Client: The target is proteasome assembly chaperone 3: MTDKLVDEILSLNDELFHLSILKYTNGYLVSVSEGKEPTLGSISLSLKQSNLVNTTIITPSLFSPMVPQLVSELASESSNGIGISSVYLTKDLKPDTVISIIETIKSHLKKL
The starting minibinder is: SELARRRRERREEFAREYAVRRLRLDGDEDPAAAASGVTVTLVADNQYAVTLGDRSFTLIFID

Predicted structure:
Amino acid sequence: MTDKLVDEILSLNDELFHLSILKYTNGYLVSVSEGKEPTLGSISLSLKQSNLVNTTIITPSLFSPMVPQLVSELASESSNGIGISSVYLTKDLKPDTVISIIETIKSHLKKL
Amino acid sequence: SELARRRRERREEFAREYAVRRLRLDGDEDPAAAASGVTVTLVADNQYAVTLGDRSFTLIFID
């Protein structure tokens, strides 16, 4: 039995992304991949220490680690727990695209 | 070393850019003005404390 909440293709600013969200009892695993295929990329982990304090681990990335960081933090805040992100990119994203991805993830997480 | 210093400079710059993007994503209409209240403090060789208003983030970079 799978706890996958989301598995979809996003079309944002003429670019395609695969979005996956898995729910765990204490957090979320969120995967964003450029293209239609789920591909592992830059990973970040965020831990909620209190309502006002998060700790985020940032791993090496070929491109800015900003997107994996934001995604893991959103996942952590939304679950009040552990957020893990994997973000596969072949280029840095435009700010508008980043915002669209994050807002889409927020929208999905609010339905839970 | 010079490599370590440049790495710390890039990480501090990243932390400040993160704070600005976080403020924009949270709907702050004047993120540049709010960013002047952001603090970034090196607390260990690979670790930064970032404050955004009453919130704080600890960023840990893994090489």

Consultant: All structures and binding outcomes here are computed predictions, not laboratory measurements.

Client: The first step is L59I, in the binder's third strand. What happens?

Consultant: It ranks far higher and becomes the working design. Leucine touches target I58; isoleucine also reaches target Q69, and binder I62 gains contact with target I58 and P60. Isoleucine branches near the backbone and favors strands, so it may steady this strand's pairing with the target.

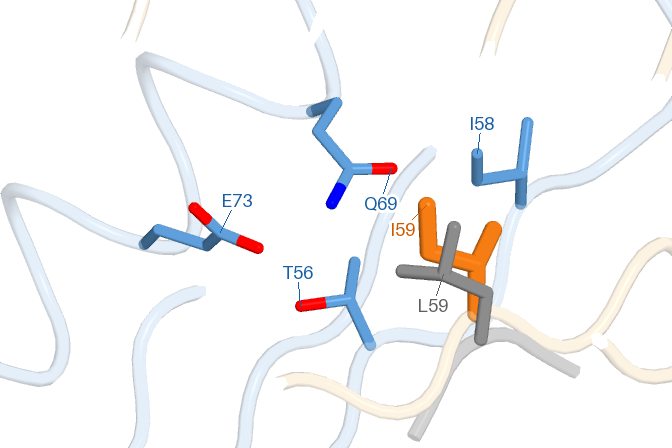
L59I beside target I58 and Q69, with the old side chain gray, the new orange and target residues blue. These views use one predicted model apiece and draw its polar contacts as dashes; some don't hold up in repeat predictions, and the text doesn't count them.

Client: What about F14D in the first helix, with F57W in the third strand?

Consultant: The pair is computed to be unfavorable. Binder F14 covers target I58, P65, M66 and Q69, whereas aspartate keeps only P65. W57 trades packing against target N54 and E73 for a hydrogen bond to E73. A charge on a largely nonpolar patch may be the problem, though neither replacement is isolated.

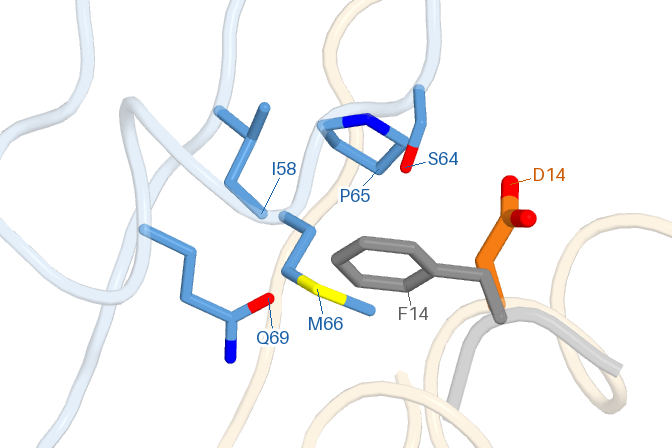
F14D with target I58, P65, M66 and Q69.

Client: And R22E, L25Y, S56A and F61M together?

Consultant: They rank far lower, with no reliable placement of the binder. In the working design, R22 forms salt bridges with target E73 and E77, and L25 rests against target L70 and I102. Glutamate could repel those acids and tyrosine could crowd its neighbors, but both are inferences.

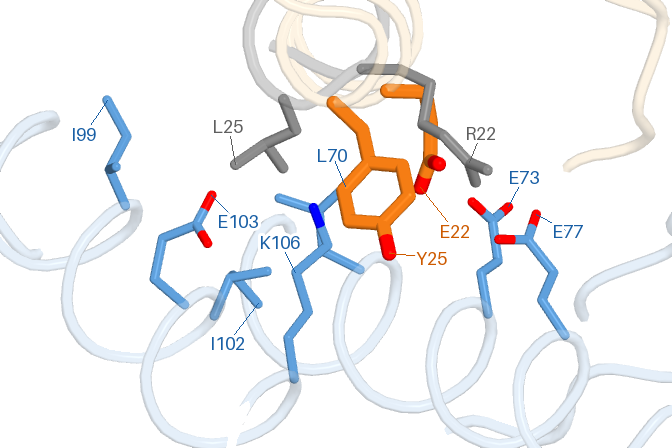
R22E and L25Y overlaid on the earlier pose, near target L70, E73, E77 and I102.

Client: How do the strand replacements F57Y and F61L fare?

Consultant: They are predicted to weaken binding greatly. Y57 still meets target N54 and E73, and L61 still meets target I58, so their own contacts don't explain it. Elsewhere, binder F14, E17 and I59 lose target I58, M66 and Q69 respectively, suggesting disturbed packing nearby.

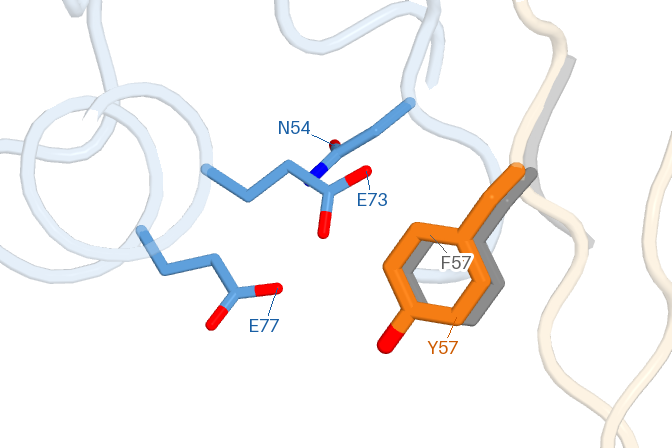
F57Y beside target N54, E73 and E77.

Client: What comes of Y18R, V20E, F57W and I59L?

Consultant: This step is computed to be strongly unfavorable, and the bound arrangement is uncertain. Binder Y18 normally lies across target M66, Q69, L70 and E73, hydrogen bonding to E73; arginine may substitute poorly for that ring. V20 has no consistent target contact, while I59L undoes the earlier gain. The blame can't be apportioned.

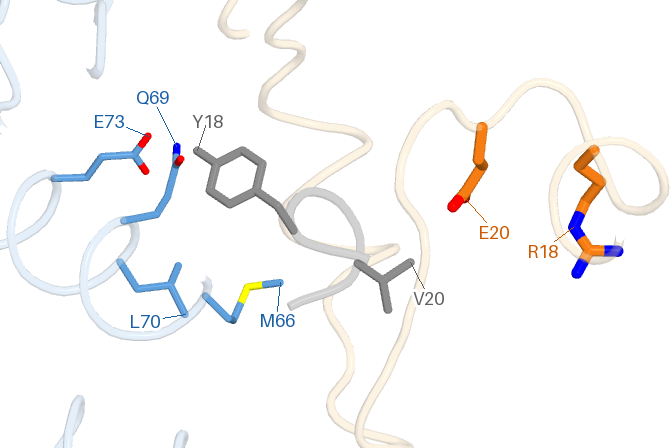
Y18R and V20E overlaid on the earlier pose, with target M66, Q69, L70 and E73.

Client: What does F61Y do alone?

Consultant: It ranks lower. Either ring touches target I58, but with tyrosine, binder F14 leaves target I58, M66 and Q69 and meets S64. The added hydroxyl may disturb how the binder's helix sits beside its strand.

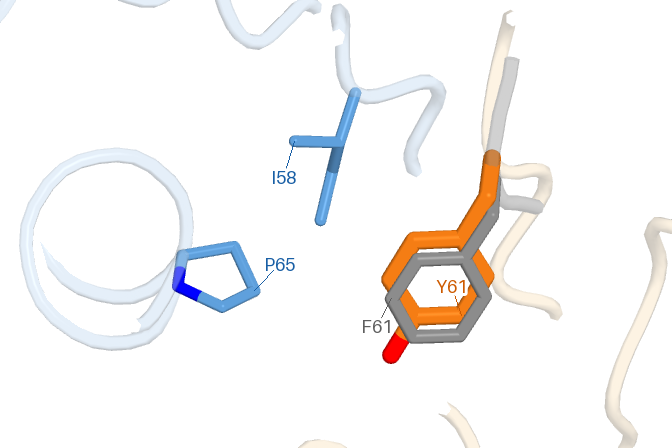
F61Y near target I58 and P65.

Client: And D54W, in the loop before the third strand?

Consultant: Binding is predicted to weaken. Like aspartate, tryptophan only grazes target L52, so its bulk adds little packing. Meanwhile binder R21, R55 and I59 lose their contacts with target P95, E77 and Q69 respectively.

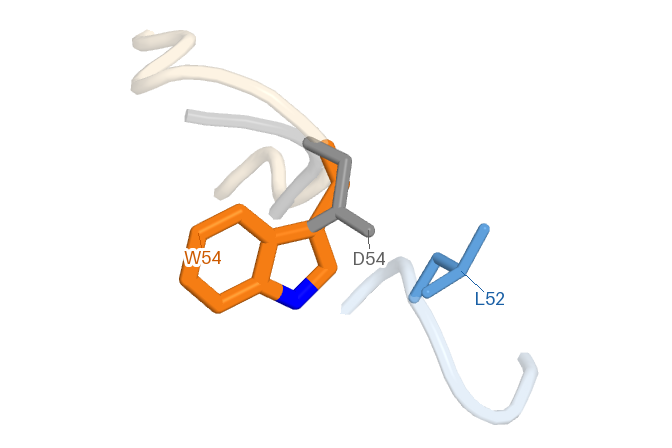
D54W beside target L52.

Client: What about its neighbor, R55W?

Consultant: The ranking is essentially unchanged, and the working design stays. Arginine's salt bridge to target E77 gives way to a glancing contact with target L52. That bridge seems dispensable, perhaps because binder R22 also pairs with E77.

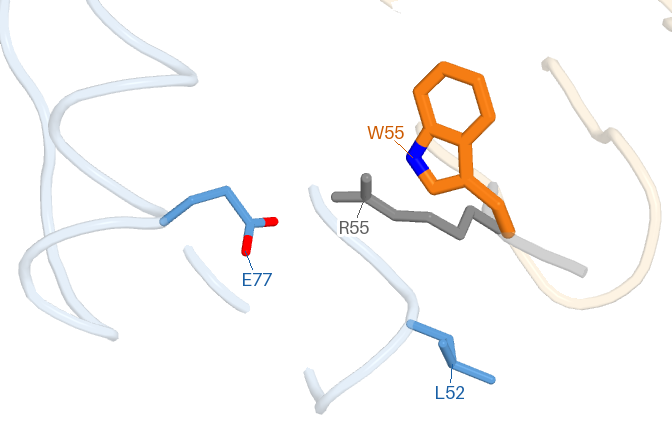
R55W with target L52 and E77.

Client: How about R21Y, S56A, F57W and D63N?

Consultant: They are predicted to strengthen binding, and all enter the working design. On the helix, R21 touches target M66 and P95; tyrosine adds L70, V98 and I99, a hydrophobic patch suited to a ring. A56 keeps the backbone hydrogen bonds to target L52 and N54, while W57 and N63 only brush the target. Y21 is the plausible contributor, but it isn't tested alone.

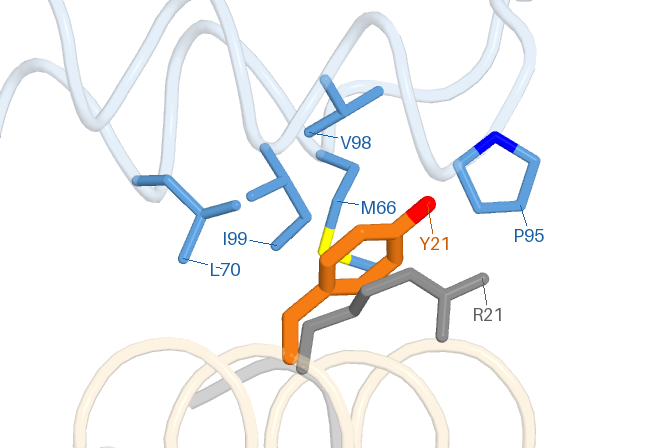
R21Y among target M66, L70, P95, V98 and I99.

Client: What follows from R55K and T58H in the strand?

Consultant: The design ranks far lower. K55 loses the salt bridge to target E77, while H58 keeps threonine's backbone bonds to target N54 and T56 and its contact with T55. Losing that bridge is tolerated with R55W, so the strand may miss its branched threonine, but the contacts don't explain so large a drop.

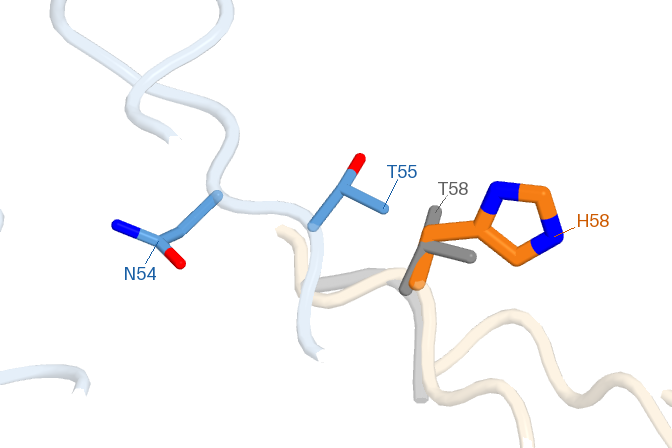
T58H beside target N54 and T55.

Client: And Y18L with D54F?

Consultant: Together they are computed to be very unfavorable. Leucine retains target Q69 and L70 but loses M66 and E73, including the hydrogen bond. F54 only skims target L52, as aspartate does. The helix probably needs tyrosine's reach, although D54W suggests an aromatic loop residue could also cost something.

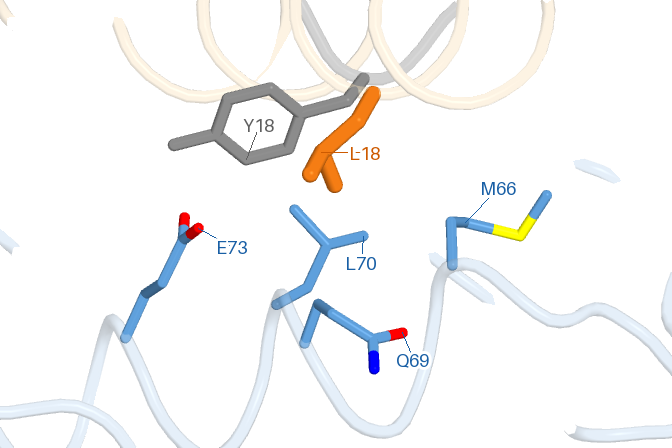
Y18L with target M66, Q69, L70 and E73.

Client: What do T58R and I62R do?

Consultant: They are predicted to weaken binding. R58 loses the backbone bonds to target N54 and T56. Near the binder's end, R62 keeps its backbone bond to target I58 and contact with P60, but gives up isoleucine's packing against I57, I58 and T59. Long, charged side chains appear to suit this pairing poorly.

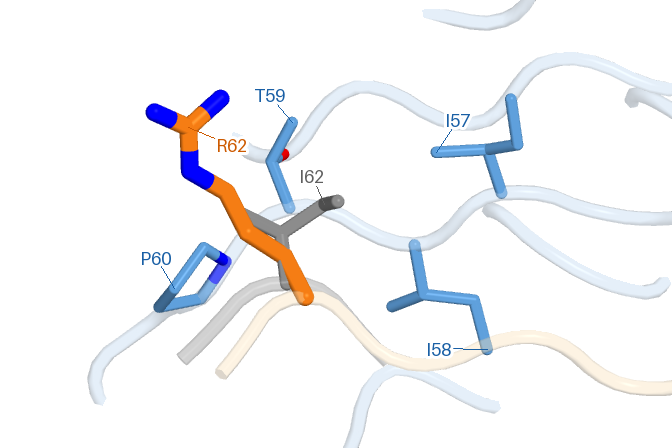
I62R alongside target I57, I58, T59 and P60.

Client: How does A56L with W57Y turn out?

Consultant: It ranks higher, and both join the working design. L56 preserves the backbone bonds to target L52 and N54 and adds nonpolar contact with V53. Y57 settles against target N54 and E73, which tryptophan hardly reaches. Either could help, and since Y57 also appears in the unfavorable pair with F61L, its value may depend on context.

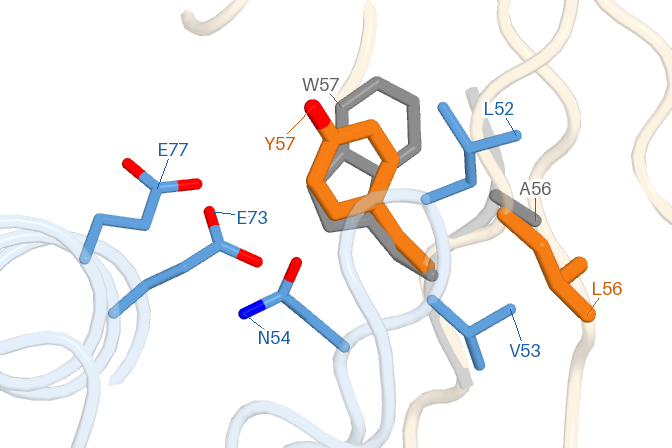
A56L and W57Y with target L52, V53, N54 and E73.

Client: What about F14P and T58E?

Consultant: Predicted binding is much weaker, and no dependable pose emerges. Proline removes the ring covering target I58, P65, M66 and Q69 and tends to break helices. Glutamate also favors strands less than threonine does, so both binding elements may suffer.

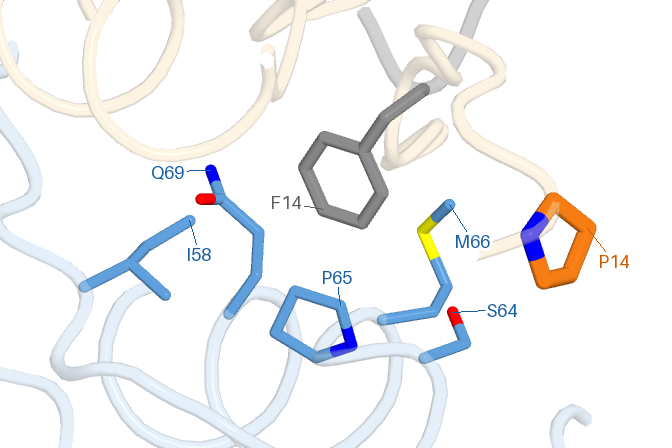
F14P overlaid on the earlier pose, near target I58, P65, M66 and Q69.

Client: And E17Q, Y18F, L56K and I60V?

Consultant: That combination is computed to be unfavorable. Q17 loosens contact with target M66, and F18, lacking the hydroxyl, loses target E73. K56 and V60 keep their backbone bonds but lose target V53 and T55 respectively. Several small losses may add up.

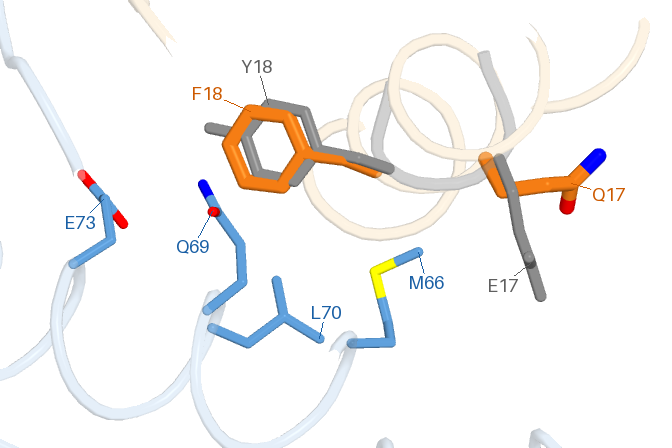
Y18F and E17Q beside target M66, Q69, L70 and E73.

Client: What happens with F14V, D54G, Y57R and I60E?

Consultant: They rank lower. Of the phenylalanine's target partners, V14 keeps only P65, and G54 makes no lasting contact. R57 gains salt bridges to target E73 and E77, but E60 bonds to the backbone of target T55 and I57 instead of T56 and I58. The strand appears to slip by one residue, and the new bridges don't rescue the design.

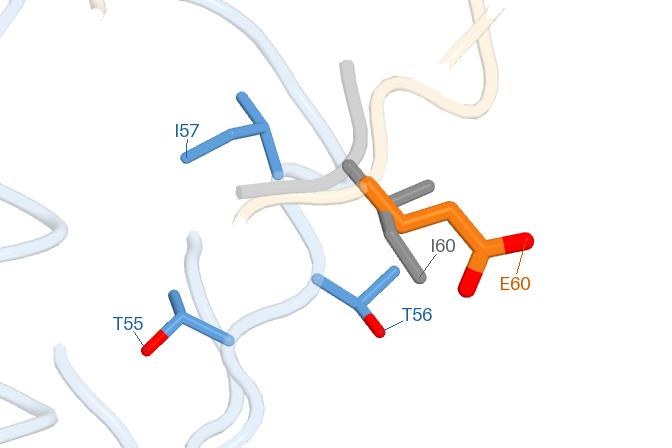
I60E with target T55, T56 and I57.

Client: Which design is best overall?

Consultant: The working design carrying R21Y, S56L, F57Y, L59I and D63N, which ranks far above the start and has a confidently predicted interface: SELARRRRERREEFAREYAVYRLRLDGDEDPAAAASGVTVTLVADNQYAVTLGDRLYTIIFIN

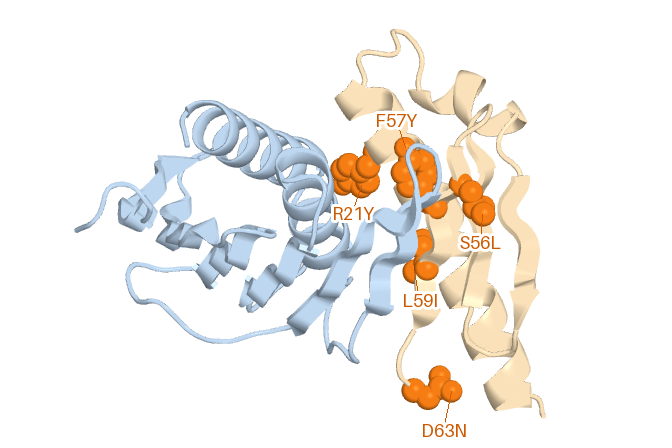
The final complex, with the target pale blue, the binder pale orange and side chains that differ from the start as orange spheres.

Client: So what does this target want from a binder?

Consultant: The predictions favor a strand paired with the backbone of target L52, N54, T56 and I58. Isoleucine at binder position 59 is the one gain shown in isolation. Around it, the best design has L56, Y57, the branched T58, I60 and I62, and F61, which is preferred over tyrosine.

On the binder's helix, they favor aromatic rings: F14 over target I58, P65 and M66, Y18 reaching target E73, and Y21 against target L70, V98 and I99. Binder L25 extends that nonpolar cover, and R22 complements target E73 and E77. These preferences rest on combined replacements, so they are less certain.

The predictions argue against shrinking binder F14 or Y18, putting proline in the helix, facing the target's glutamates with an acid, adding aromatic bulk at binder position 54, or placing charges at binder positions 58, 60 and 62.